The target is a DUF6473 domain-containing protein from Rhodobacterales.

Target sequence: MDMRPVAGSELEYFPCRYGASKLVFRGPQKRLQGDYVVVLGGTETYGRFVEDPYPELLEEATGCEMVNLGYPNAGIDVFLSDETVIAAAKGARLVILQVPGALNLSNRFYTVHARRNDRFLRATPMLQAVFPEVDFTEFNFTRHLVGALAARAPERFALIRDELRKVWVARMNLLSATIDRKVLLAWIGTRRADEPAEALDDGGPAFVTRRMIDRLRGRIVDMVEVPFRPVEPSEDMVYGEAERGAARLLPGADTHRRLAEALAPQVLETLRRDATQSFSVSSGTTVKRSPTRP

Starting binder sequence: MTEEQEKQFEESFEVIKELSKESPDLALKFGGDTEKLRKILKERFLENREKVLEAVKMYKEGDPSAHSALEEIFE

Computed backbone of the complex, before any changes:
């Protein structure tokens, strides 16, 4: 018999805040002291509906503290605008960044809320000029806006899509430069990076292509890619009946495990290279490390 | 409220009650206090019924922005 938990009552997220940040993150709360890795991302990194999200699994696999700073529907602006998040990332040995879609970013055509990046605030005069027939007061969220514009006039919408892609690259590079740590990208999306990304229905991360990833610069060192498909939620997900539609669109426990397994060697290699390089410069002899980690 | 509106509210409340336990901001804000949640939701429903109904609809449909819409009800 399938004895799934009663809707919503058994999965505890242990919600927490850090410092003066107004953002609520998944717990357990971490100390942000000593050696740690920061994991930035959206709903998938927050780990909705799964007991063990990939940052926790990665902590188990590597022995290094993983600070889960996944924030539902995050674009990039939410992290750039939070001094506590930036400070935590600057103090980390490594930052893992879930690849965000290009949808939830303020740009030349529209403004989004600084913390809830999926909330559409207003159309700019440029967008109003491109779509003079549209009543923008009818839209509250970016996905609804973008979907409506794309359906109405695909060729005009291409102007908006091109802007979103350019802003995404610029904003990713700005975030990387601001945190000034090695950044390992985590792709956990409903398509591969090399698949078409012209429409919302092509899958997430929205509008992000391999070519955009290749344009990232500086300290973004690599990407680990684990795509998944929307499927009926497995028994290892915890959700209520009202959330079944959302759970079907999110990665289950198997996907989280596969991502942690794929990330762990990269994390360990990155941390080992930093320690080895620093030691080699300062002493010229090899010193055994403790603890041993794979 | 009309009889139809009362029914809509009760249906919305049952959905939102369930969802509030799993929303990080709402779980922190309400802490499982069902009576506080009902009282505030009724106030918001009377102020803007369409906003509440839209959030519930979005959540039932699995809309990624349902989370933000739900939290906005209680700002």
């Amino acid at each position: 018999m399938d004895m799934r938990p009663v809707a919503g009552s058994e999965l505890e997220y242990f919600p927490c805040r850090y410092g003066a940040s107004k953002l609520v993150f998944r717990g357990p709360q971490k100390r942000l002291q000593g050696d740690y890795v920061v994991v930035l991302g959206g709903t998938e990194t927050y780990g909705r509906f799964v007991e063990d999200p990939y940052p926790e699994l990665l902590e188990e696999a590597t022995g290094c503290e993983m600070v889960n700073l996944g924030y539902p529907n995050a674009g990039i602006d939410v992290f750039l605008s939070d001094e506590t998040v930036i400070a935590a990332a600057k103090g980390a040995r490594l930052v893992i960044l879930q690849v965000p879609g290009a949808l939830n970013l303020s740009n030349r055509f529209y403004t989004v809320h600084a913390r809830r990046n999926d909330r559409f605030l207003r159309a700019t005069p440029m967008l109003q000029a491109v779509f003079p027939e549209v009543d923008f007061t009818e839209f509250n969220f970016t996905r609804h806006l973008v979907g409506a514009l794309a359906a109405r006039a695909p060729e005009r919408f291409a102007l908006i899509r091109d802007e979103l892609r350019k802003v995404w690259v610029a904003r990713m590079n700005l975030l990387s430069a601001t945190i000034d740590r090695k950044v390992l990208l985590a792709w956990i999306g409903t398509r591969r990076a090399d698949e078409p990304a012209e429409a919302l229905d092509d899958g997430g991360p929205a509008f992000v292509t391999r070519r955009m990833i290749d344009r990232l610069r500086g300290r973004i060192v690599d990407m680990v890619e684990v795509p998944f498909r929307p499927v009926e939620p497995s028994e290892d997900m915890v959700y209520g009946e009202a959330e079944r539609g959302a759970a079907r669109l999110l990665p289950g426990a198997d996907t989280h495990r596969r991502l942690a397994e794929a990330l762990a060697p990269q994390v360990l290699e990155t941390l080992r290279r930093d320690a080895t390089q620093s030691f080699s410069v300062s002493s010229g002899t090899t010193v055994k490390r403790s603890p041993t980690r794979p | 409220m009309t009889e139809e509106q009362e029914k809509q509210f009760e249906e919305s409340f049952e959905v939102i009650k369930e969802l509030s336990k799993e929303s990080p901001d709402l779980a922190l804000k309400f802490g499982g206090d069902t009576e506080k949640l009902r009282k505030i939701l009724k106030e918001r429903f009377l102020e803007n019924r369409e906003k509440v109904l839209e959030a519930v609809k979005m959540y039932k449909e699995g809309d990624p922005s349902a989370h933000s819409a739900l939290e906005e009800i209680f700002e």

Every structure here is a computed prediction, and every outcome is calculated from the modelled interface rather than measured.

## Variant 1: P64N and S68H

We begin in the binder's fifth helix. P64 rests against target R143 and hydrogen-bonds through its backbone to target N73, while S68 hydrogen-bonds to target D118. With P64N and S68H on the binder, predicted affinity falls sharply relative to the starting sequence, which remains our parent sequence. No reliable binding pose emerges. Losing proline's rigidity may hurt, or histidine may crowd the serine's site.

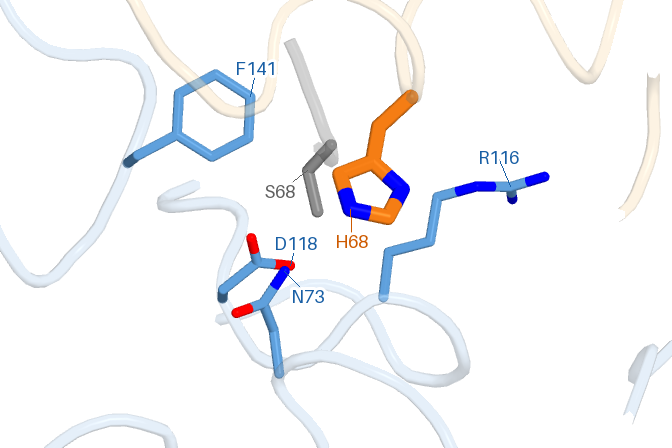
S68H, with the old side chain gray, the new one orange, and target N73, R116, D118 and F141 blue. These views use one predicted model apiece and draw its polar contacts as dashes; only those that persist from model to model count as bonds in the text.

## Variant 2: L28P and A69S

Binder L28, in helix 2, lies against target R17 and V24, and A69, in helix 5, meets target F141. Incorporating L28P and A69S is predicted to reduce affinity greatly. The binder's placement becomes uncertain. Proline probably disrupts the helix, although a polar serine beside the aromatic ring could also contribute.

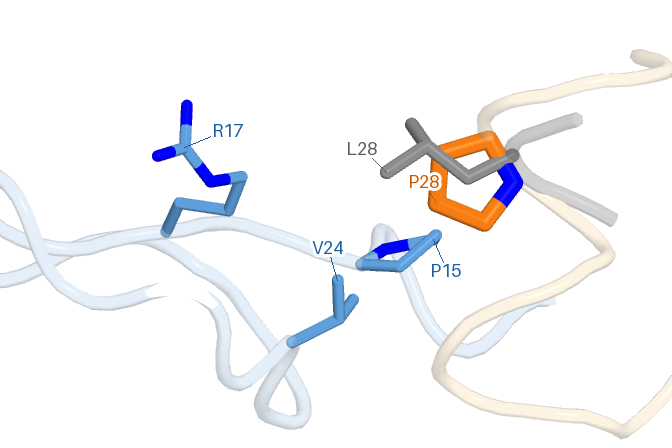
L28P beside target P15, R17 and V24.

## Variant 3: Y59S and P64I

Binder Y59, in helix 4, touches target A242 and E243, while P64 contacts target N73 and R143. For the Y59S, P64I variant, the modelled interface binds far worse. Without a dependable pose, we can only suspect the loss of the aromatic ring, the proline, or both.

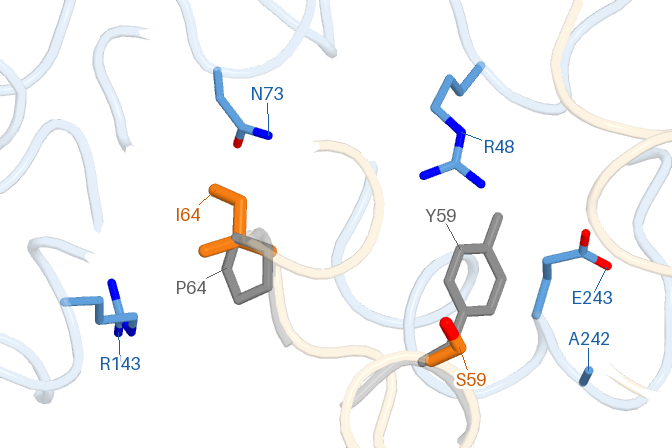
Y59S and P64I overlaid on the parent's pose, near target R48, N73, R143, A242 and E243.

## Variant 4: A69V and E75F

Binder A69 sits against target F141, and the terminal E75 forms a salt bridge with target R116. With A69V and E75F, computed affinity drops far below that of the parent sequence. The binding geometry is unresolved. Phenylalanine cannot pair with arginine's charge, and branched valine may fit the helix poorly, so either could be responsible.

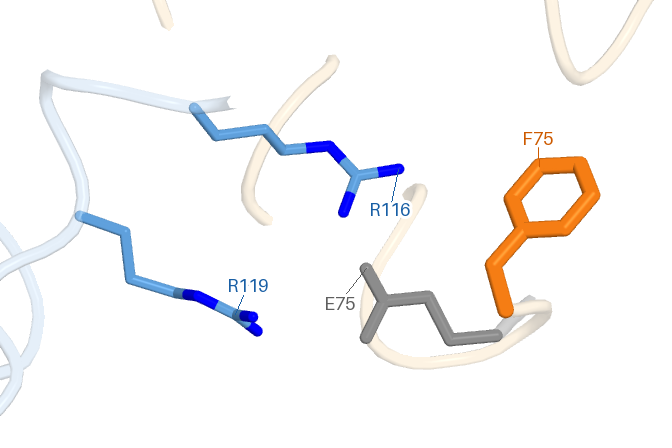
E75F overlaid on the parent's pose, near target R116 and R119.

## Variant 5: G62T and E71W

Binder G62, in a loop, grazes target G245, A246 and L249, and E71, in helix 5, pairs with target R116's charge. Incorporating G62T and E71W is expected to weaken binding severely. We get no trustworthy pose. Perhaps the loop needs glycine's flexibility, or tryptophan is too bulky.

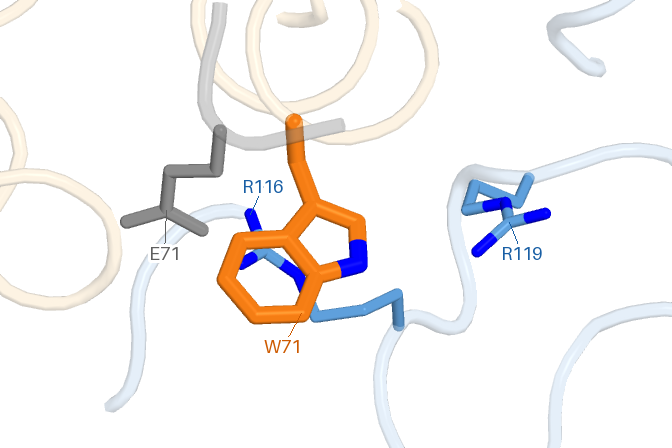
E71W beside target R116 and R119.

## Variant 6: M58L and Y59K

In binder helix 4, M58 leans on target F141 and H144, and Y59 on target A242 and E243. For the M58L, Y59K variant, the interface is predicted to bind much worse. No clear arrangement emerges. This is another large loss involving removal of the tyrosine ring, which suggests the ring matters, though neither variant isolates it.

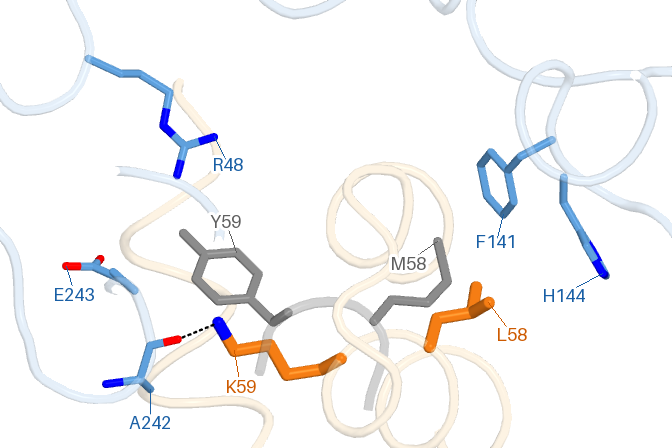
M58L and Y59K near target R48, F141, H144, A242 and E243.

## Variant 7: E22S and E75D

Binder E22, in helix 1, sits close to another negative charge, target E243, while E75 pairs with target R116. With E22S and E75D, predicted affinity rises far above that of the parent sequence, and both mutations carry forward.

Binder S22 hydrogen-bonds to target R48 and E243 and nestles against target Y13 and F49. Nearby, binder V15 and E18 gain contacts with target A242 and E243, respectively. Since binder D75 simply keeps the salt bridge, the likelier explanation is that repulsion at position 22 gives way to hydrogen bonding.

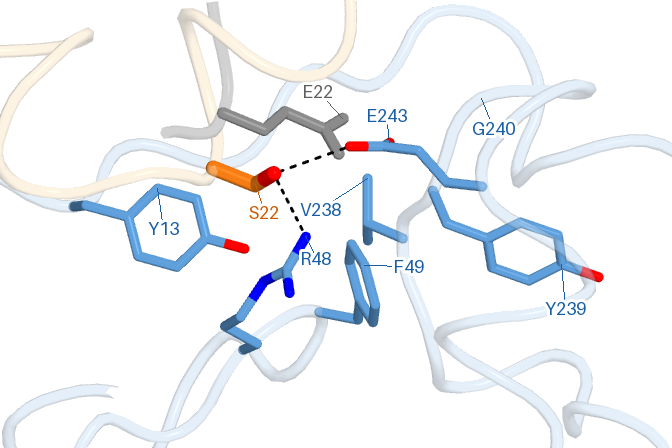
E22S among target Y13, R48, F49 and E243.

## Variant 8: L28Y and K60I

In the new parent sequence, L28 contacts target P15, R17 and V24, while K60, in helix 4, skims target A242 and G245. Incorporating L28Y and K60I is predicted to boost affinity, so both join the parent sequence.

Binder Y28 keeps leucine's partners and adds target C16, whereas I60 hardly reaches target A242. The broader ring plausibly covers its patch better, although contacts also shift elsewhere, including a new hydrogen bond from binder S68 to target N73.

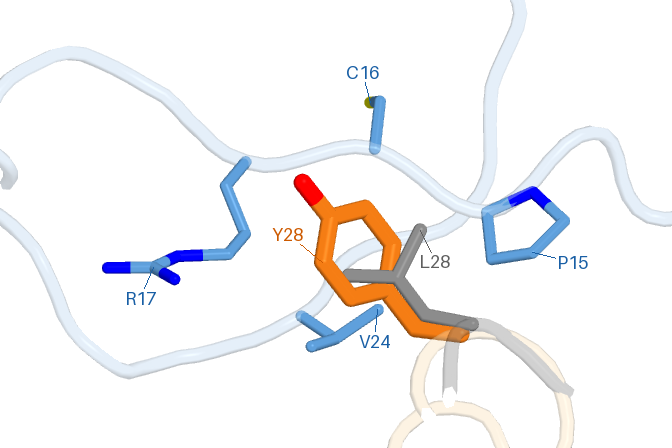
L28Y against target P15, C16, R17 and V24.

## Variant 9: S22E and E72Y

Binder S22 hydrogen-bonds to target R48 and E243. E72, in helix 5, touches target R116 and F141 and forms a salt bridge with target R119. For the S22E, E72Y variant, the modelled interface binds far worse. Binder E22 pairs with target R48 but again faces E243, and binder Y72 touches target R119 without a salt bridge. Both renewed repulsion and lost attraction may contribute.

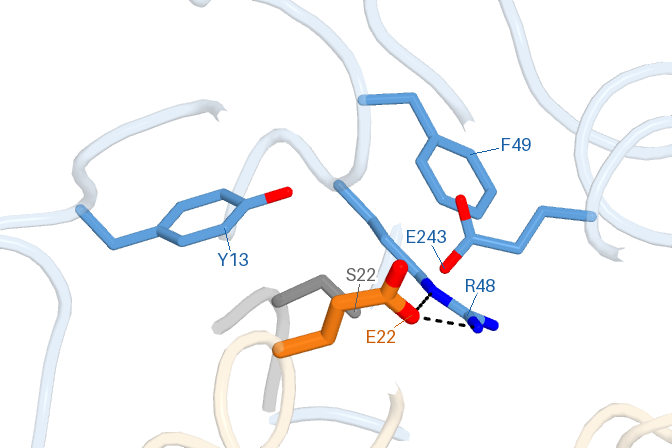
S22E near target Y13, R48, F49 and E243.

## Variant 10: E18D, L19P and G62P

In binder helix 1, E18 lies along target G240, A242 and E243, hydrogen-bonding to the backbone of E241 and A242. Binder L19 brushes target R48 and E243, and G62 grazes the region around target G245. With E18D, L19P and G62P, computed affinity decreases steeply from the parent sequence. The pose is uncertain. A helix-breaking proline, a stiffened loop and a shorter acidic side chain are all plausible causes.

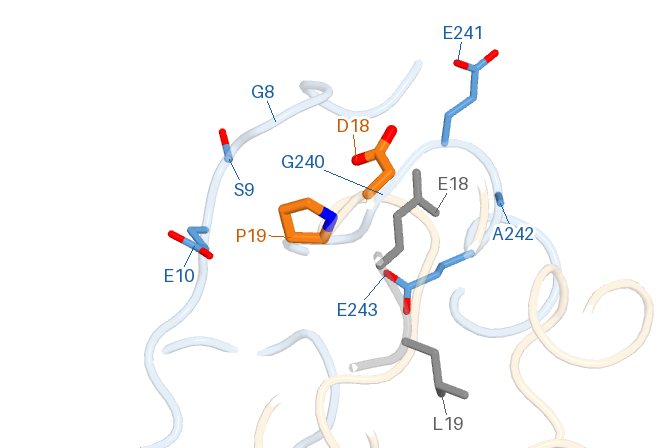
E18D and L19P overlaid on the parent's pose, near target E10 and G240 through E243.

## Variant 11: Y28W and I60L

Binder Y28 covers target P15, C16, R17 and V24, while I60 scarcely meets target A242. Incorporating Y28W and I60L leaves predicted affinity about the same, and the parent sequence stands. Tryptophan covers the same residues, and leucine settles against target A242. The patch around binder position 28 apparently accepts a larger ring.

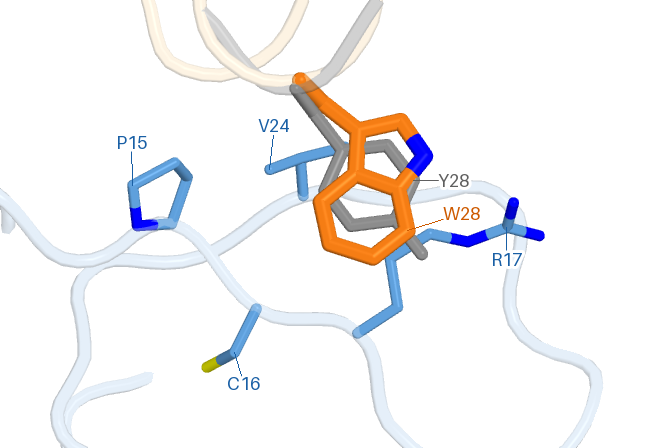
Y28W against target P15, C16, R17 and V24.

## Variant 12: H67N and E71D

In binder helix 5, H67 contacts target R48 and P72, and E71 pairs with target R116. For the H67N, E71D variant, the modelled interface binds about as well, and the parent sequence is unchanged. Asparagine hydrogen-bonds to target R48, while the shorter aspartate loses the salt bridge. That bridge may be dispensable, or new hydrogen bonds may compensate.

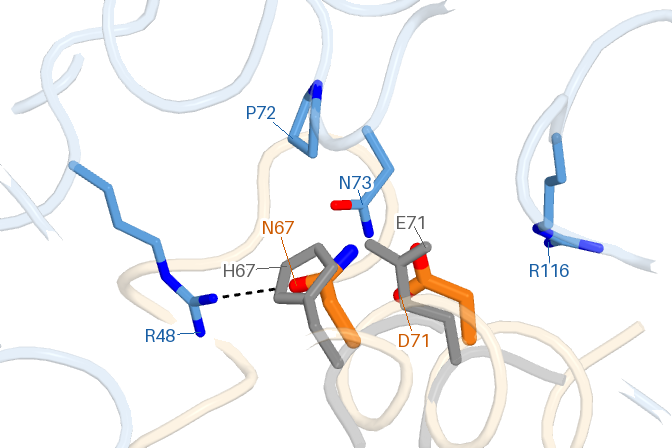
H67N and E71D near target R48, P72, N73 and R116.

## Variant 13: S22E and Y28F

Binder S22 bonds to target R48 and E243, and Y28 covers the patch around target P15. With S22E and Y28F, predicted affinity is far lower than the parent sequence's. Phenylalanine keeps all of tyrosine's partners, but glutamate loses serine's side-chain hydrogen bonds and sits near target E243. Together with variant 9, this points toward charge repulsion.

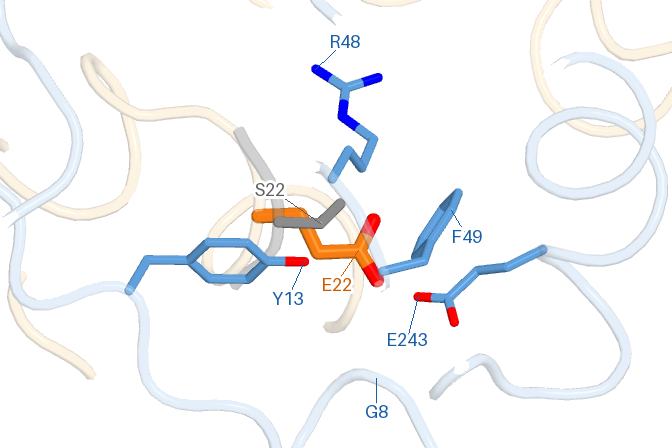
S22E beside target Y13, R48, F49 and E243.

## Variant 14: K21A and Y59F

Binder K21, in helix 1, forms a salt bridge with target E10, and Y59 now hydrogen-bonds to target R48 and E243. Incorporating K21A and Y59F is not expected to alter affinity appreciably, and neither is kept. Those polar contacts disappear, but phenylalanine rests on target A242 and E243. Recalling the serine and lysine variants, we can infer that the ring matters more than its hydroxyl.

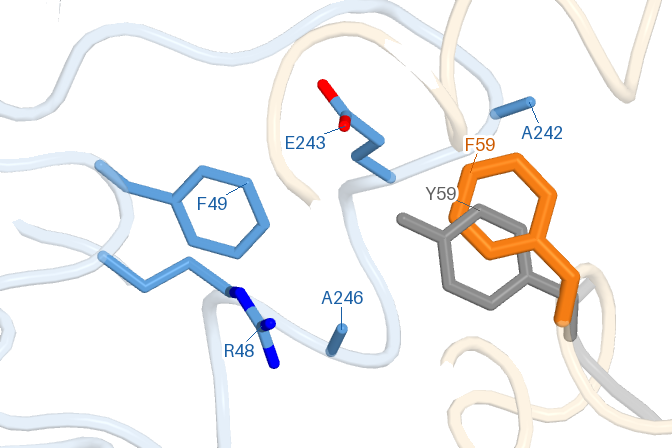
Y59F near target R48, F49, A242, E243 and A246.

## Variant 15: L19F, S68T and E71D

Binder L19 lightly touches target R48 and E243. S68 hydrogen-bonds to target N73 and D118 and meets F141, while binder E71 pairs with target R116. For the L19F, S68T, E71D variant, the interface is predicted to bind better, and this becomes the parent sequence.

Binder F19 lies against target R48. Threonine loses the bond to target N73, keeps D118 and F141, and adds R116, which binder D71 barely reaches. Added packing may explain the gain, but no mutation is tested alone.

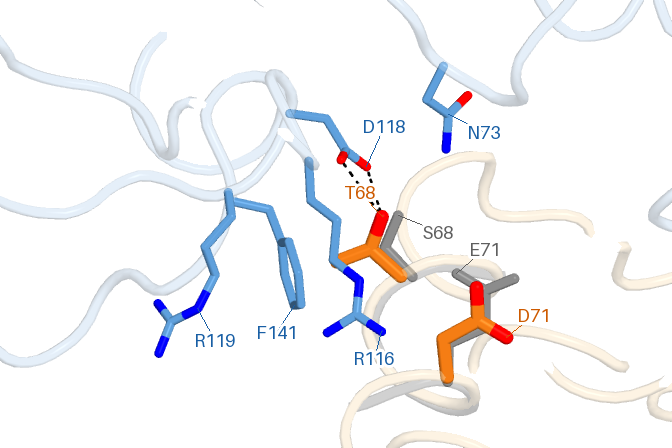
S68T and E71D near target N73, R116, D118, R119 and F141.

## Variant 16: M58N and E61Q

In binder helix 4, M58 contacts target F141 and H144, while E61 has no consistent partner. With M58N and E61Q, computed affinity roughly matches the parent sequence, which is retained. Neither new residue holds a target contact, suggesting that methionine's packing contributes little.

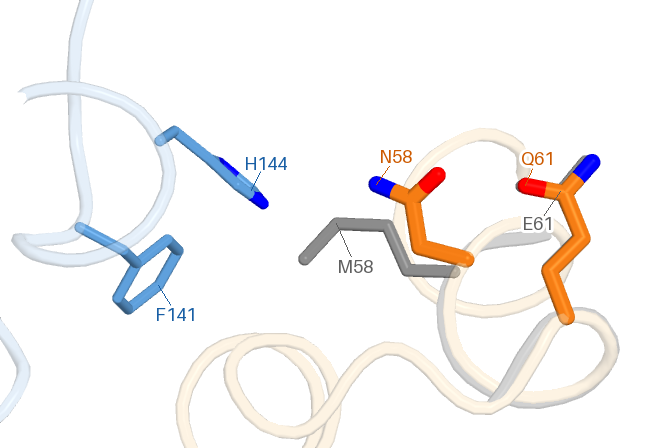
M58N and E61Q with target F141 and H144.

## What the predictions favor

The best design carries L19F, E22S, L28Y, K60I, S68T, E71D and E75D. It has a confidently modelled interface and is predicted to bind far better than the start.

Final sequence: MTEEQEKQFEESFEVIKEFSKSSPDLAYKFGGDTEKLRKILKERFLENREKVLEAVKMYIEGDPSAHTALDEIFD

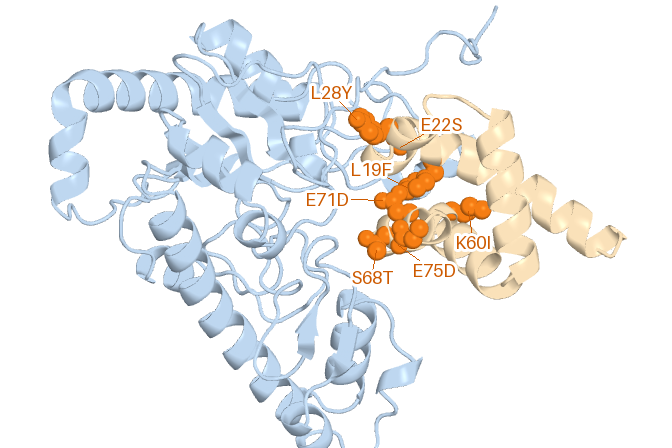
The final complex, with the target pale blue, the binder pale orange, and side chains that differ from the start as orange spheres.

Because mutations always come in groups, individual preferences are inferences. The clearest is for a small, uncharged hydrogen-bonding residue, serine, at binder position 22, beside target R48 and E243. The predictions also favor aromatic rings at binder position 28, over target P15 through R17 and V24, at 59, against target E243, and possibly at 19, against target R48.

Toward the binder's end, they favor keeping P64 and A69, a small hydroxyl-bearing residue at 68 for target D118, and acidic residues at 72 and 75 for target R119 and R116. Binder positions 21, 58, 60 and 67 appear more forgiving, and 71 accepts a shorter acid. The changes to avoid, by these predictions, are a negative charge at 22, loss of the ring at 59, and new prolines within the helices, with caution also about replacing the binder's loop glycine at 62.